The target, an HI0074 family nucleotidyltransferase substrate binding protein from Sulfurivirga: MTDYSKLARALIHLRAQYDNWRTLPESTPALIREAVQESVIHRFETAWDALWKGLKRYLQDEVGLAEVPNGPNPILRLANENQLLPSSIDEWLYYARLRVQTAHDYSEQKAQEALEAMARFIADAEKLFSVLTGTTPDAYSPTR

The starting 64-residue minibinder: QSAFIEILQKFAREAPDLSKEEFRKKFKEILRDSDLSEDEEEDLDWILKKVMKHLEKRREESSQ

A model of the two together, with the target as the first chain:
Amino acid sequence: MTDYSKLARALIHLRAQYDNWRTLPESTPALIREAVQESVIHRFETAWDALWKGLKRYLQDEVGLAEVPNGPNPILRLANENQLLPSSIDEWLYYARLRVQTAHDYSEQKAQEALEAMARFIADAEKLFSVLTGTTPDAYSPTR
Amino acid sequence: QSAFIEILQKFAREAPDLSKEEFRKKFKEILRDSDLSEDEEEDLDWILKKVMKHLEKRREESSQ
């Protein structure tokens, strides 16, 4: 039985911190605003890594595929072939590109690009979570 | 406004007047008395460490 608790927690945490960043008062000093922005990017990286790994486990365990690749792009393409993605494969490959950009060549421009896509990513990720589990991250409870 | 943002705003107003040690002490007191979730405390700790690192660097550069 696949447990999605880590993914659920990561998605809840990302949404909460994104909402904190989005509602920062305009008077917030630049240094603090930049630090909060970096924390949102950190939570995005954590949520992304948990999401594609959770999707990999779903393909193995629930769809029952004998061989499943190990990497986000081939997992996303396989999920698309199995009609699991709630939006176009192009959107999901774009999110994967954003994750790579935050890890290897972090810059203010790349951080801003990720933040501009963040609301869209969160919505898509929560829809995918519902495809995998039948519920929302907030309502998710591991089997017992 | 969330308690997380209120804490950040309080630190933003007070940071120029506090030493690094005073800042850490006040941070611990606020966390102990707050109703923040574990996730919120983790994020606040991350943020304040980054802010303090920048403040230390600026003070070192100013006191050549």
């Amino acid at each position: 039985m696949t447990d999605y608790s880590k993914l659920a927690r990561a998605l809840i945490h990302l949404r909460a911190q994104y909402d904190n960043w989005r509602t920062l008062p305009e008077s917030t000093p630049a240094l603090i605003r930049e630090a909060v922005q970096e924390s949102v990017i950190h939570r995005f990286e954590t949520a992304w890594d948990a999401l594609w790994k959770g999707l990999k486990r779903y393909l193995q365990d629930e769809v029952g595929l004998a061989e499943v690749p190990n990497g986000p792009n081939p997992i996303l393409r396989l999920a698309n072939e199995n009609q699991l993605l709630p939006s176009s494969i192009d959107e999901w490959l774009y999110y994967a590109r954003l994750r790579v950009q935050t890890a290897h060549d972090y810059s203010e421009q790349k951080a801003q690009e990720a933040l501009e896509a963040m609301a869209r990513f969160i919505a898509d990720a929560e829809k995918l979570f519902s495809v995998l589990t039948g519920t929302t991250p907030d309502a998710y409870s591991p089997t017992r | 406004q969330s308690a997380f943002i209120e804490i950040l705003q309080k630190f933003a107003r007070e940071a120029p007047d506090l030493s690094k040690e005073e800042f850490r002490k006040k941070f611990k007191e606020i966390l102990r008395d707050s109703d923040l979730s574990e996730d919120e405390e983790e994020d606040l700790d991350w943020i304040l460490k980054k802010v303090m690192k920048h403040l230390e660097k600026r003070r070192e550069e100013s006191s050549q």

The site was mostly helical. Binder helix 1 lay against target Asn20, Thr23, Pro25 and Pro29. Helix 3 covered the target's hydrophobic Leu31, Ile32, Ala35 and Val36 and reached its polar His13, Gln17, Glu38, Ser39, His42 and Arg43. All structures and binding outcomes here were computed, and none was measured.

## Round 1

Trp46Phe/Lys50Ile/His54Arg changed helix 3, where the tryptophan had touched target Ser39 and His42, the lysine had paired with Glu38, and the histidine had rested on Leu31. The variant came out ahead in the prediction and became the template for further swaps.

Phe46 added target Glu38 to its contacts, Ile50 met Ala35 and Glu38, and Arg54 kept Leu31 while forming salt bridges to Glu34 and Glu38. Pairing with both acids may have helped, though no swap was tested alone.

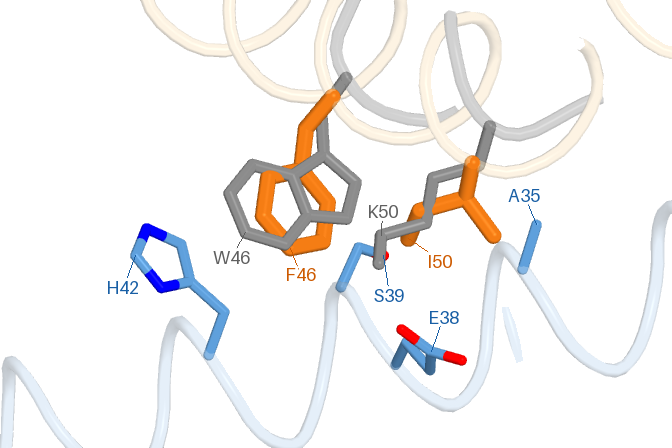
Trp46Phe/Lys50Ile, old side chains gray and new orange, with target Ala35, Glu38, Ser39 and His42 in blue. In every panel, a dashed line is a polar contact in that particular model; the text goes by what most predictions agree on, which may be fewer bonds.

## Round 2

Phe4Leu/Ile5Leu/Ile50His replaced residues touching target Gln17 and Asn20, Thr23 and Pro25, and Ala35 and Glu38, respectively. It was expected to reduce affinity. His50 kept its neighbors, but both leucines only grazed the target and binder Arg54 lost its Glu38 bridge. Either loss could have contributed.

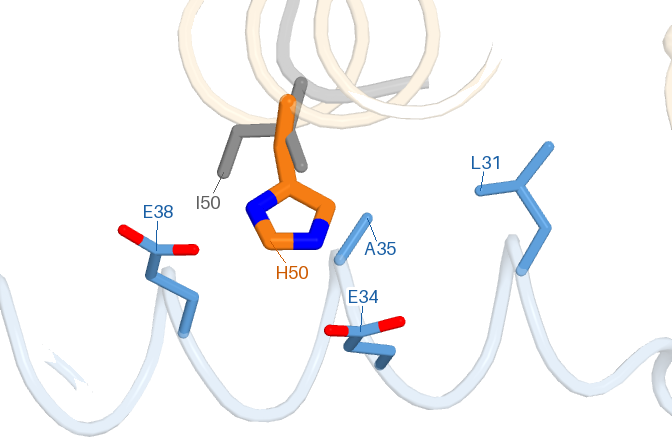
Ile50His with target Leu31, Glu34, Ala35 and Glu38.

## Round 3

Before Leu8Val/Asp39Ser/Asp43Lys, the leucine had skimmed target Leu24, Ile32 and Val36. Both aspartates had hydrogen-bonded to target His13, with Asp43 also touching Gln17 and bridging to Arg43. The prediction put the variant far behind. No reliable pose emerged, though lysine near target Arg43 plausibly turned attraction into repulsion.

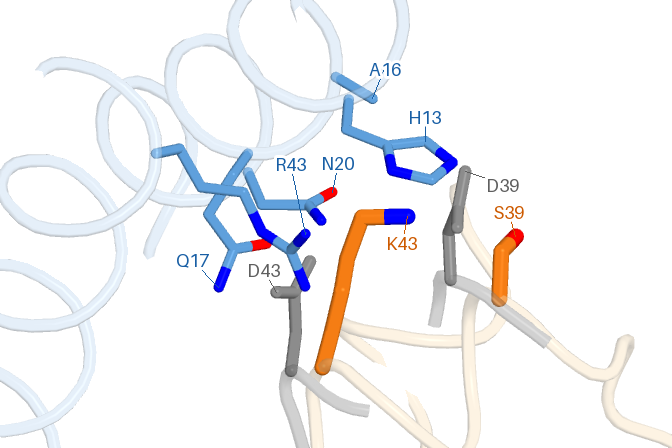
Asp39Ser/Asp43Lys with target His13, Gln17 and Arg43.

## Round 4

Leu8Ala/Phe46Val/Arg58Lys altered two marginal contacts and the ring lying on target Glu38, Ser39 and His42. A large reduction in affinity was expected. Val46 scarcely reached the surface and binder Ile47 lost target Ser39, suggesting that valine was too small to replace the ring.

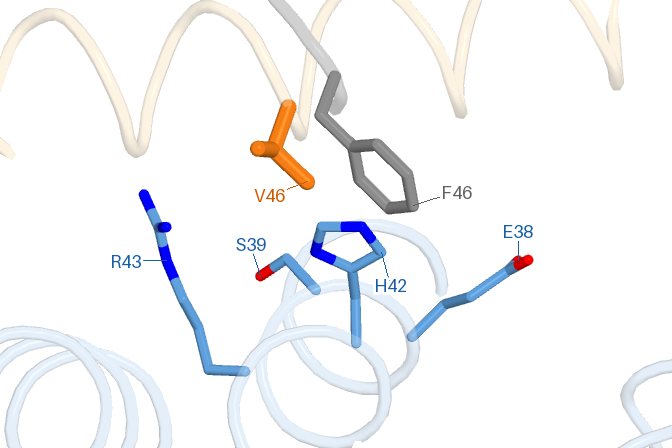
Phe46Val with target Glu38, Ser39, His42 and Arg43.

## Round 5

Asp43Gln/Arg54Met/Leu55Trp removed charges paired with target Arg43, Glu34 and Glu38, and enlarged a residue on Leu31. This design came out behind in the prediction. Gln43 hydrogen-bonded to target Gln17, and Met54 and Trp55 stayed on Leu31. That probably could not repay the missing salt bridges, including binder Glu42's to target Arg43.

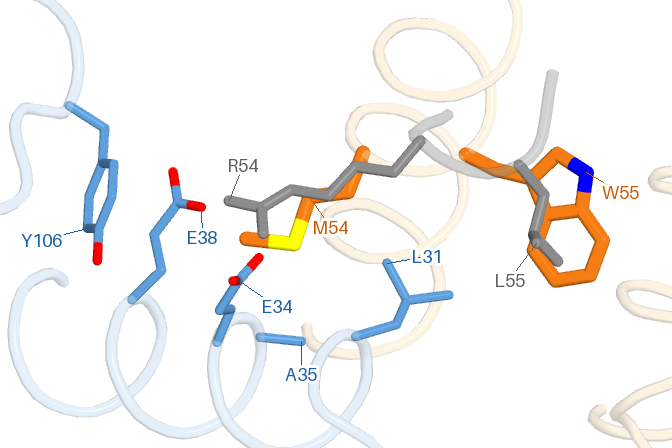
Arg54Met/Leu55Trp with target Leu31, Glu34, Ala35 and Glu38.

## Round 6

Leu8Met/Phe46Arg/Ile50Met changed the lightly engaged leucine and two residues covering target Ala35, Glu38, Ser39 and His42. In the prediction it fell far behind. Without a dependable pose, contacts could not explain why, although arginine may have suited the aromatic position poorly.

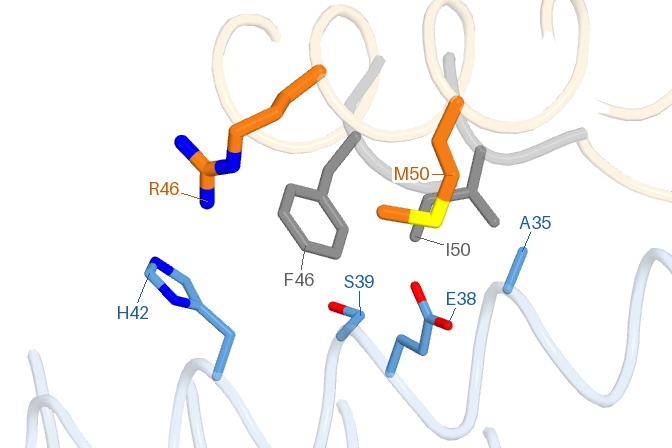
Phe46Arg/Ile50Met with target Ala35, Glu38, Ser39 and His42.

## Round 7

Ile5Val/Ile50Gln swapped one isoleucine on target Thr23 and Pro25 and another on Ala35 and Glu38. Expected affinity was about unchanged, and the template stayed. Val5 shifted to target Asn20 and Leu24 while Gln50 kept the same partners, suggesting some tolerance at both positions.

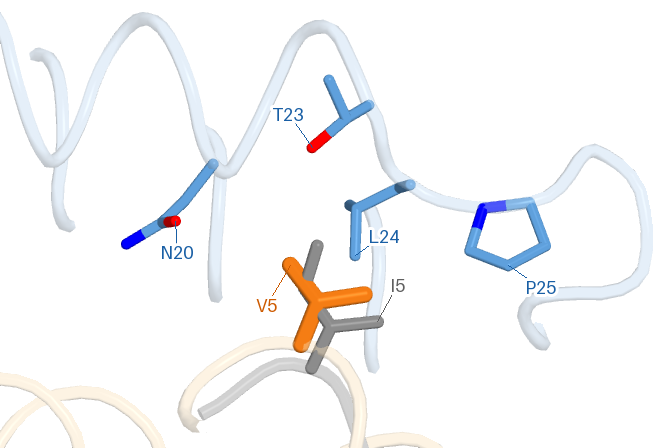
Ile5Val with target Asn20, Thr23, Leu24 and Pro25.

## Round 8

Ala12Glu/Phe46Val/Arg54His replaced the alanine on target Pro29 and Ile32, the ring on His42, and the arginine bridging Glu34 and Glu38. The swaps were expected to reduce affinity sharply. The binder could not be placed with confidence, perhaps because it lost a ring and a positive charge while gaining an acid beside nonpolar residues.

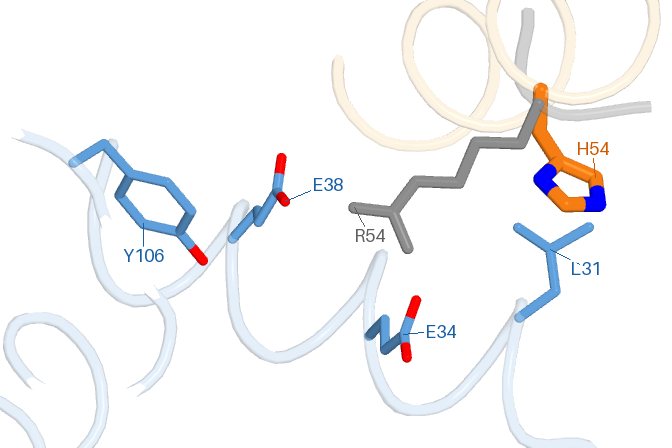
Arg54His with target Leu31, Glu34, Glu38 and Tyr106.

## Round 9

Asp39Gln/Asp43Trp exchanged both aspartates bonded to target His13. The pair finished behind in the prediction. Trp43 hydrogen-bonded to target His13 and lay on Ala16 and Gln17, while Gln39 made little contact. Target Arg43 lost both its salt bridges, a likely cost.

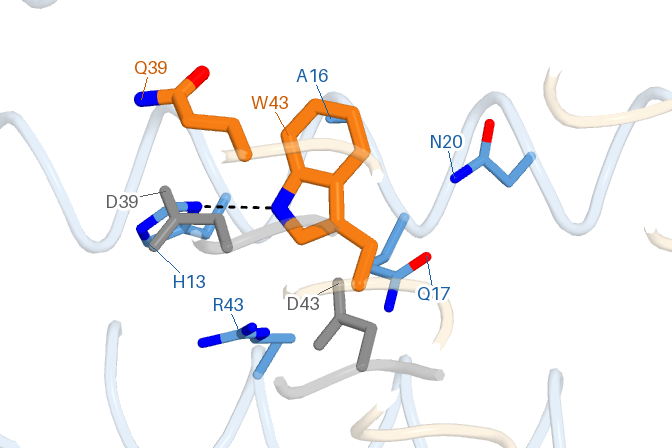
Asp39Gln/Asp43Trp with target His13, Ala16, Gln17 and Arg43.

## Round 10

Asp43Glu/Ile47Leu lengthened the acid facing target Arg43 and reshaped the residue on Ala35, Val36 and Ser39. Reduced affinity was expected. Leu47 kept its partners. Glu43 retained the salt bridge but lost target His13 and Gln17, and binder Glu42 lost its own bridge, so length seemed to matter alongside charge.

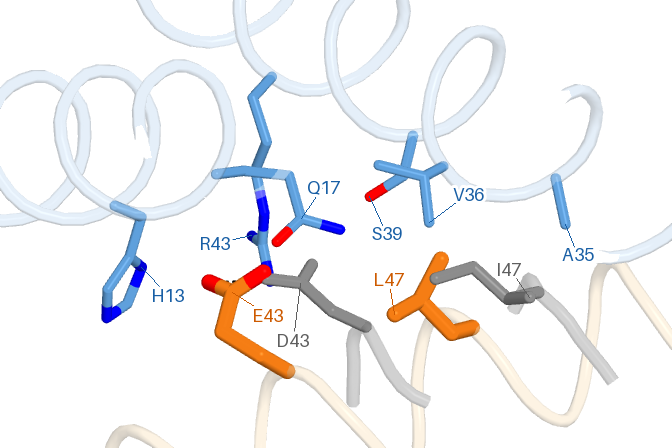
Asp43Glu/Ile47Leu with target His13, Gln17, Val36 and Arg43.

## Round 11

Ser2Thr/Asp39Ala changed a serine brushing target Asn20 and an aspartate with a backbone hydrogen bond to His13. It was expected to enhance affinity and became the template. Thr2 made no lasting contact, while Ala39 touched target His13 and formed a backbone hydrogen bond with Arg43. Alanine was the likelier contributor, though it was not isolated.

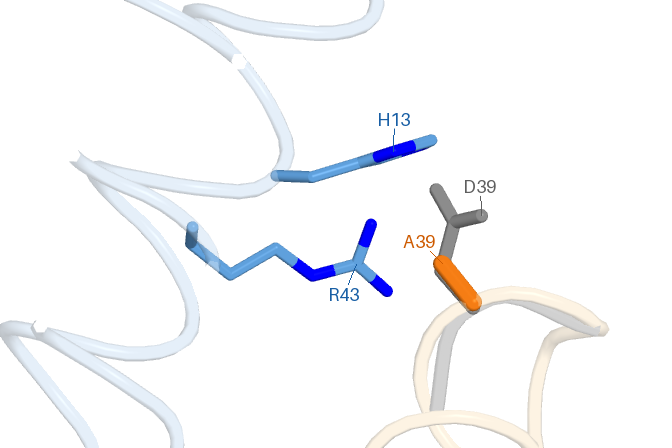
Asp39Ala with target His13 and Arg43.

## Round 12

Ala39Arg/Asp43Arg/Leu55Met replaced two partners of target Arg43 and one of Leu31. The prediction placed it behind the template. Met55 stayed on target Leu31 and both new arginines touched His13, but binder Arg39 sat near target Arg9, and target Arg43 lost its acidic partners. Added positive charge probably suited this basic patch poorly.

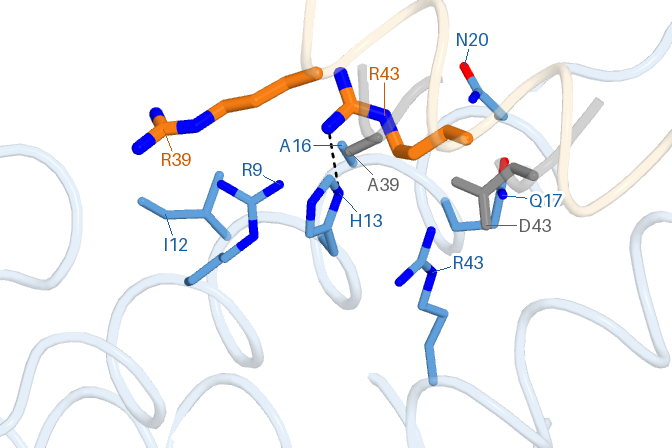
Ala39Arg/Asp43Arg with target Arg9, His13, Gln17 and Arg43.

## Round 13

Gln1Ser/Ala12Asn/Ile47Val altered the free N-terminus, the alanine on target Pro29 and Ile32, and the isoleucine on Ala35, Val36 and Ser39. It came out roughly level in the prediction and was not retained. Ser1 gained a backbone hydrogen bond with target Asn20, Asn12 kept its neighbors, and Val47 gave up Ser39. These changes may have been minor or offsetting.

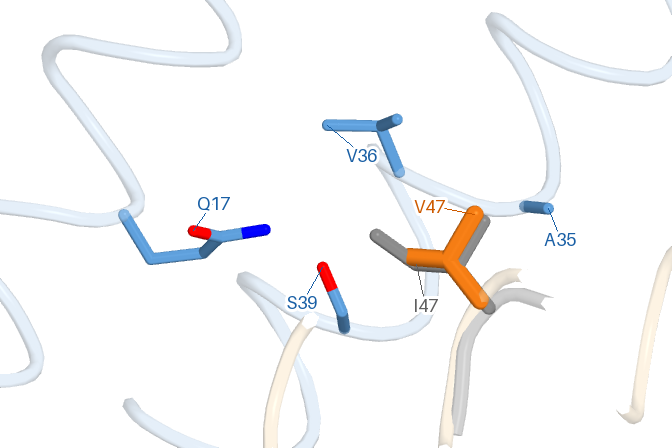
Ile47Val with target Gln17, Ala35, Val36 and Ser39.

## Round 14

Gln1His/Asp43Leu/Val51Tyr changed the terminus, the acid on target Gln17 and Arg43, and the valine on Leu31 and Ile32. Affinity was expected to drop greatly. Leu43 touched target His13 and Gln17, and Tyr51 kept its partners. Target Arg43 lost its bonds to binder positions 39, 42 and 43, a probable cause, although tyrosine's bulk may also have counted.

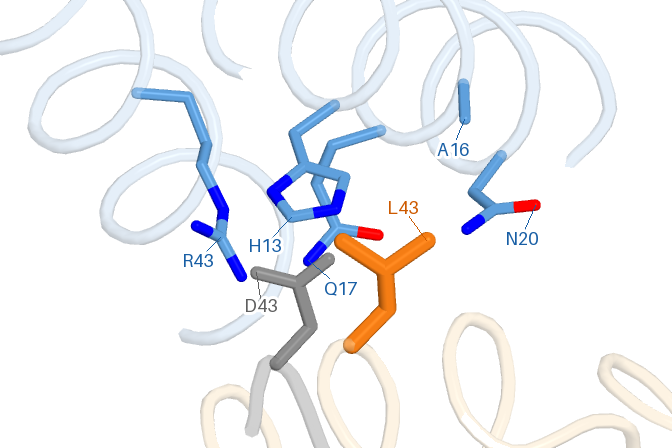
Asp43Leu with target His13, Gln17 and Arg43.

## Round 15

Gln1Arg/Phe46Tyr/Arg58His swapped the terminus, the ring on target Glu38, Ser39 and His42, and an arginine now resting on Leu31. It landed behind in the prediction. Tyr46 preserved the ring's contacts, while Arg1 and His58 made no steady ones. Either the added hydroxyl or the lost contact with target Leu31 might have been responsible.

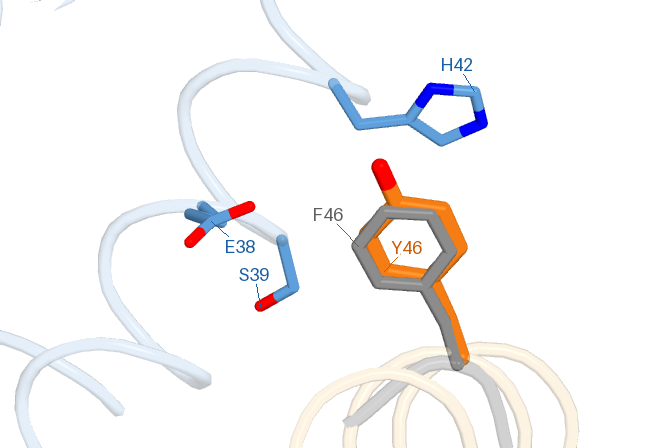
Phe46Tyr with target Glu38, Ser39 and His42.

## Round 16

Gln1Glu/Leu8Met/Phe46Met replaced the terminus, the leucine skimming target Leu24, and the ring on Glu38, Ser39 and His42. Together they were expected to reduce affinity. Met8 settled on target Leu24, but Met46 lost Glu38, and Ala39 lost its hydrogen bond with Arg43. A flexible chain perhaps supported helix 3 less well than a flat ring.

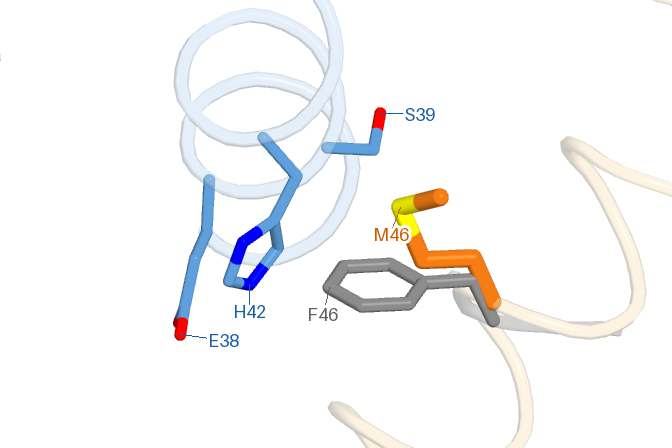
Phe46Met with target Glu38, Ser39 and His42.

## Round 17

Leu8Gln/Glu42Gln/Leu55Phe changed the leucine near target Leu24, an acid paired with Arg43, and the leucine on Leu31. This variant came out far behind in the prediction. Gln8 met target Pro25, Gln42 hardly reached Arg43, and Phe55 stayed on Leu31. The lost salt bridge and a polar residue in nonpolar surroundings were both plausible causes.

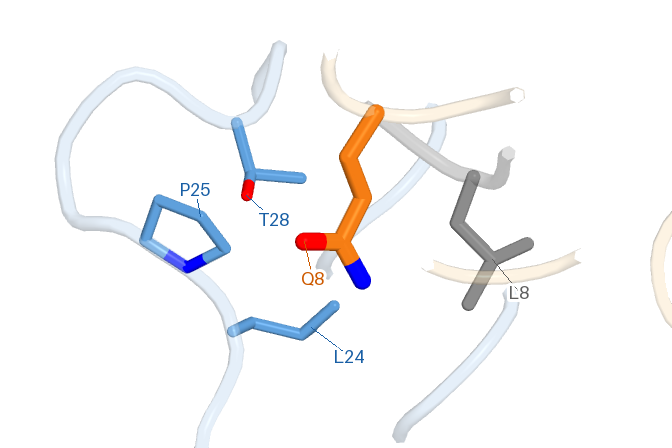
Leu8Gln with target Leu24, Pro25 and Thr28, the old binder overlaid on the new pose.

## Round 18

Leu8Ile/Phe11Leu/Ile47Val replaced the leucine grazing target Leu24, Ile32 and Val36, a phenylalanine without steady target contact, and the isoleucine on Ala35, Val36 and Ser39. It was expected to enhance affinity greatly and became the template.

Ile8 packed against target Leu24 and Ile32, Leu11 brushed Ile32, and Val47 held Ala35 and Val36. Binder Thr2, Phe4 and Ile5 gained target Asn20, Val36 and Leu24, respectively. Since Ile47Val had accompanied a level outcome in round 13, better seating of helix 1 seemed the likeliest explanation, though no single swap could be credited.

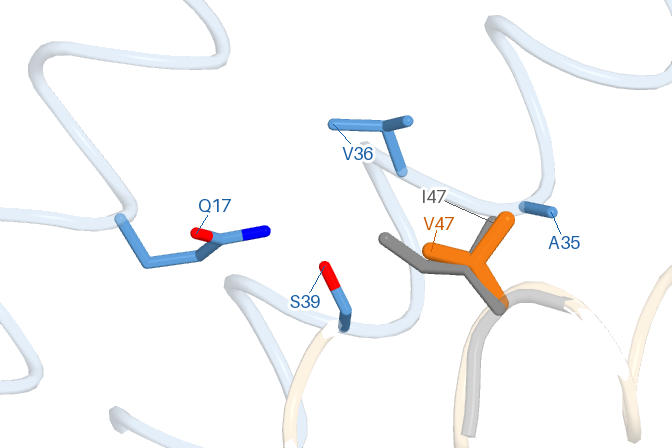
Ile47Val with target Gln17, Ala35, Val36 and Ser39.

## Round 19

Leu18Tyr/Lys25Glu changed a loop residue and a helix 2 residue, neither in regular contact with the target. The prediction left it behind the template. Neither replacement engaged the target, so contacts did not explain the result.

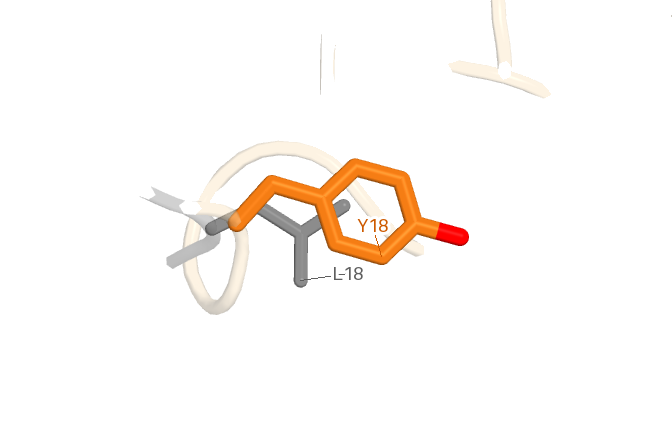
Leu18Tyr, with no target residue near enough to draw.

## The resulting design

The best design overall came from round 18: QTAFIEIIQKLAREAPDLSKEEFRKKFKEILRDSDLSEAEEEDLDFVLKIVMKRLEKRREESSQ

It carried Ser2Thr/Leu8Ile/Phe11Leu/Asp39Ala/Trp46Phe/Ile47Val/Lys50Ile/His54Arg and came out far ahead of the start in the prediction, with a confidently modelled interface.

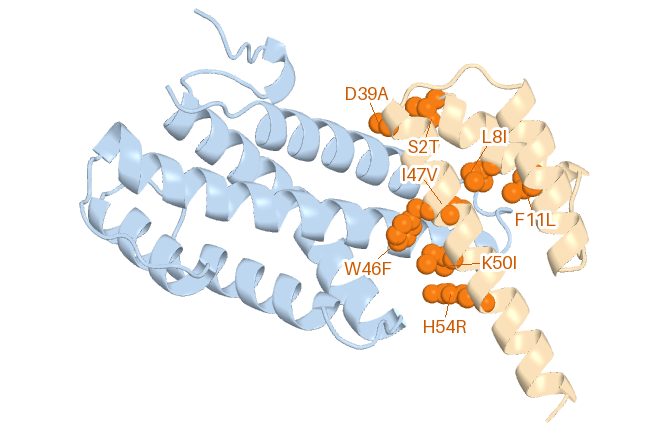
The final complex, target pale blue and binder pale orange, with side chains changed from the start as orange spheres.

## What the predictions favored

Swaps always came in groups, so these preferences were inferred. On binder helix 3, the predictions favored matched charges at both ends: Glu42 and the short Asp43 against target Arg43, with a small Ala39 nearby, and Arg54 against target Glu34 and Glu38. Between them they favored Phe46 over target Glu38, Ser39 and His42, and aliphatic residues at binder positions 47, 50, 51 and 55 along target Leu31, Ala35 and Val36. Position 50 also appeared to tolerate glutamine.

On helix 1, they favored hydrophobic Phe4, Ile5 and Ile8 against target Val36, Leu24 and Ile32, accompanied by binder Leu11.

The changes to avoid, by these predictions, were positive charge near target Arg9 and Arg43, removal of the salt bridges, a smaller or polar residue at binder position 8, and replacement of binder Asp43 or Phe46, even by close relatives.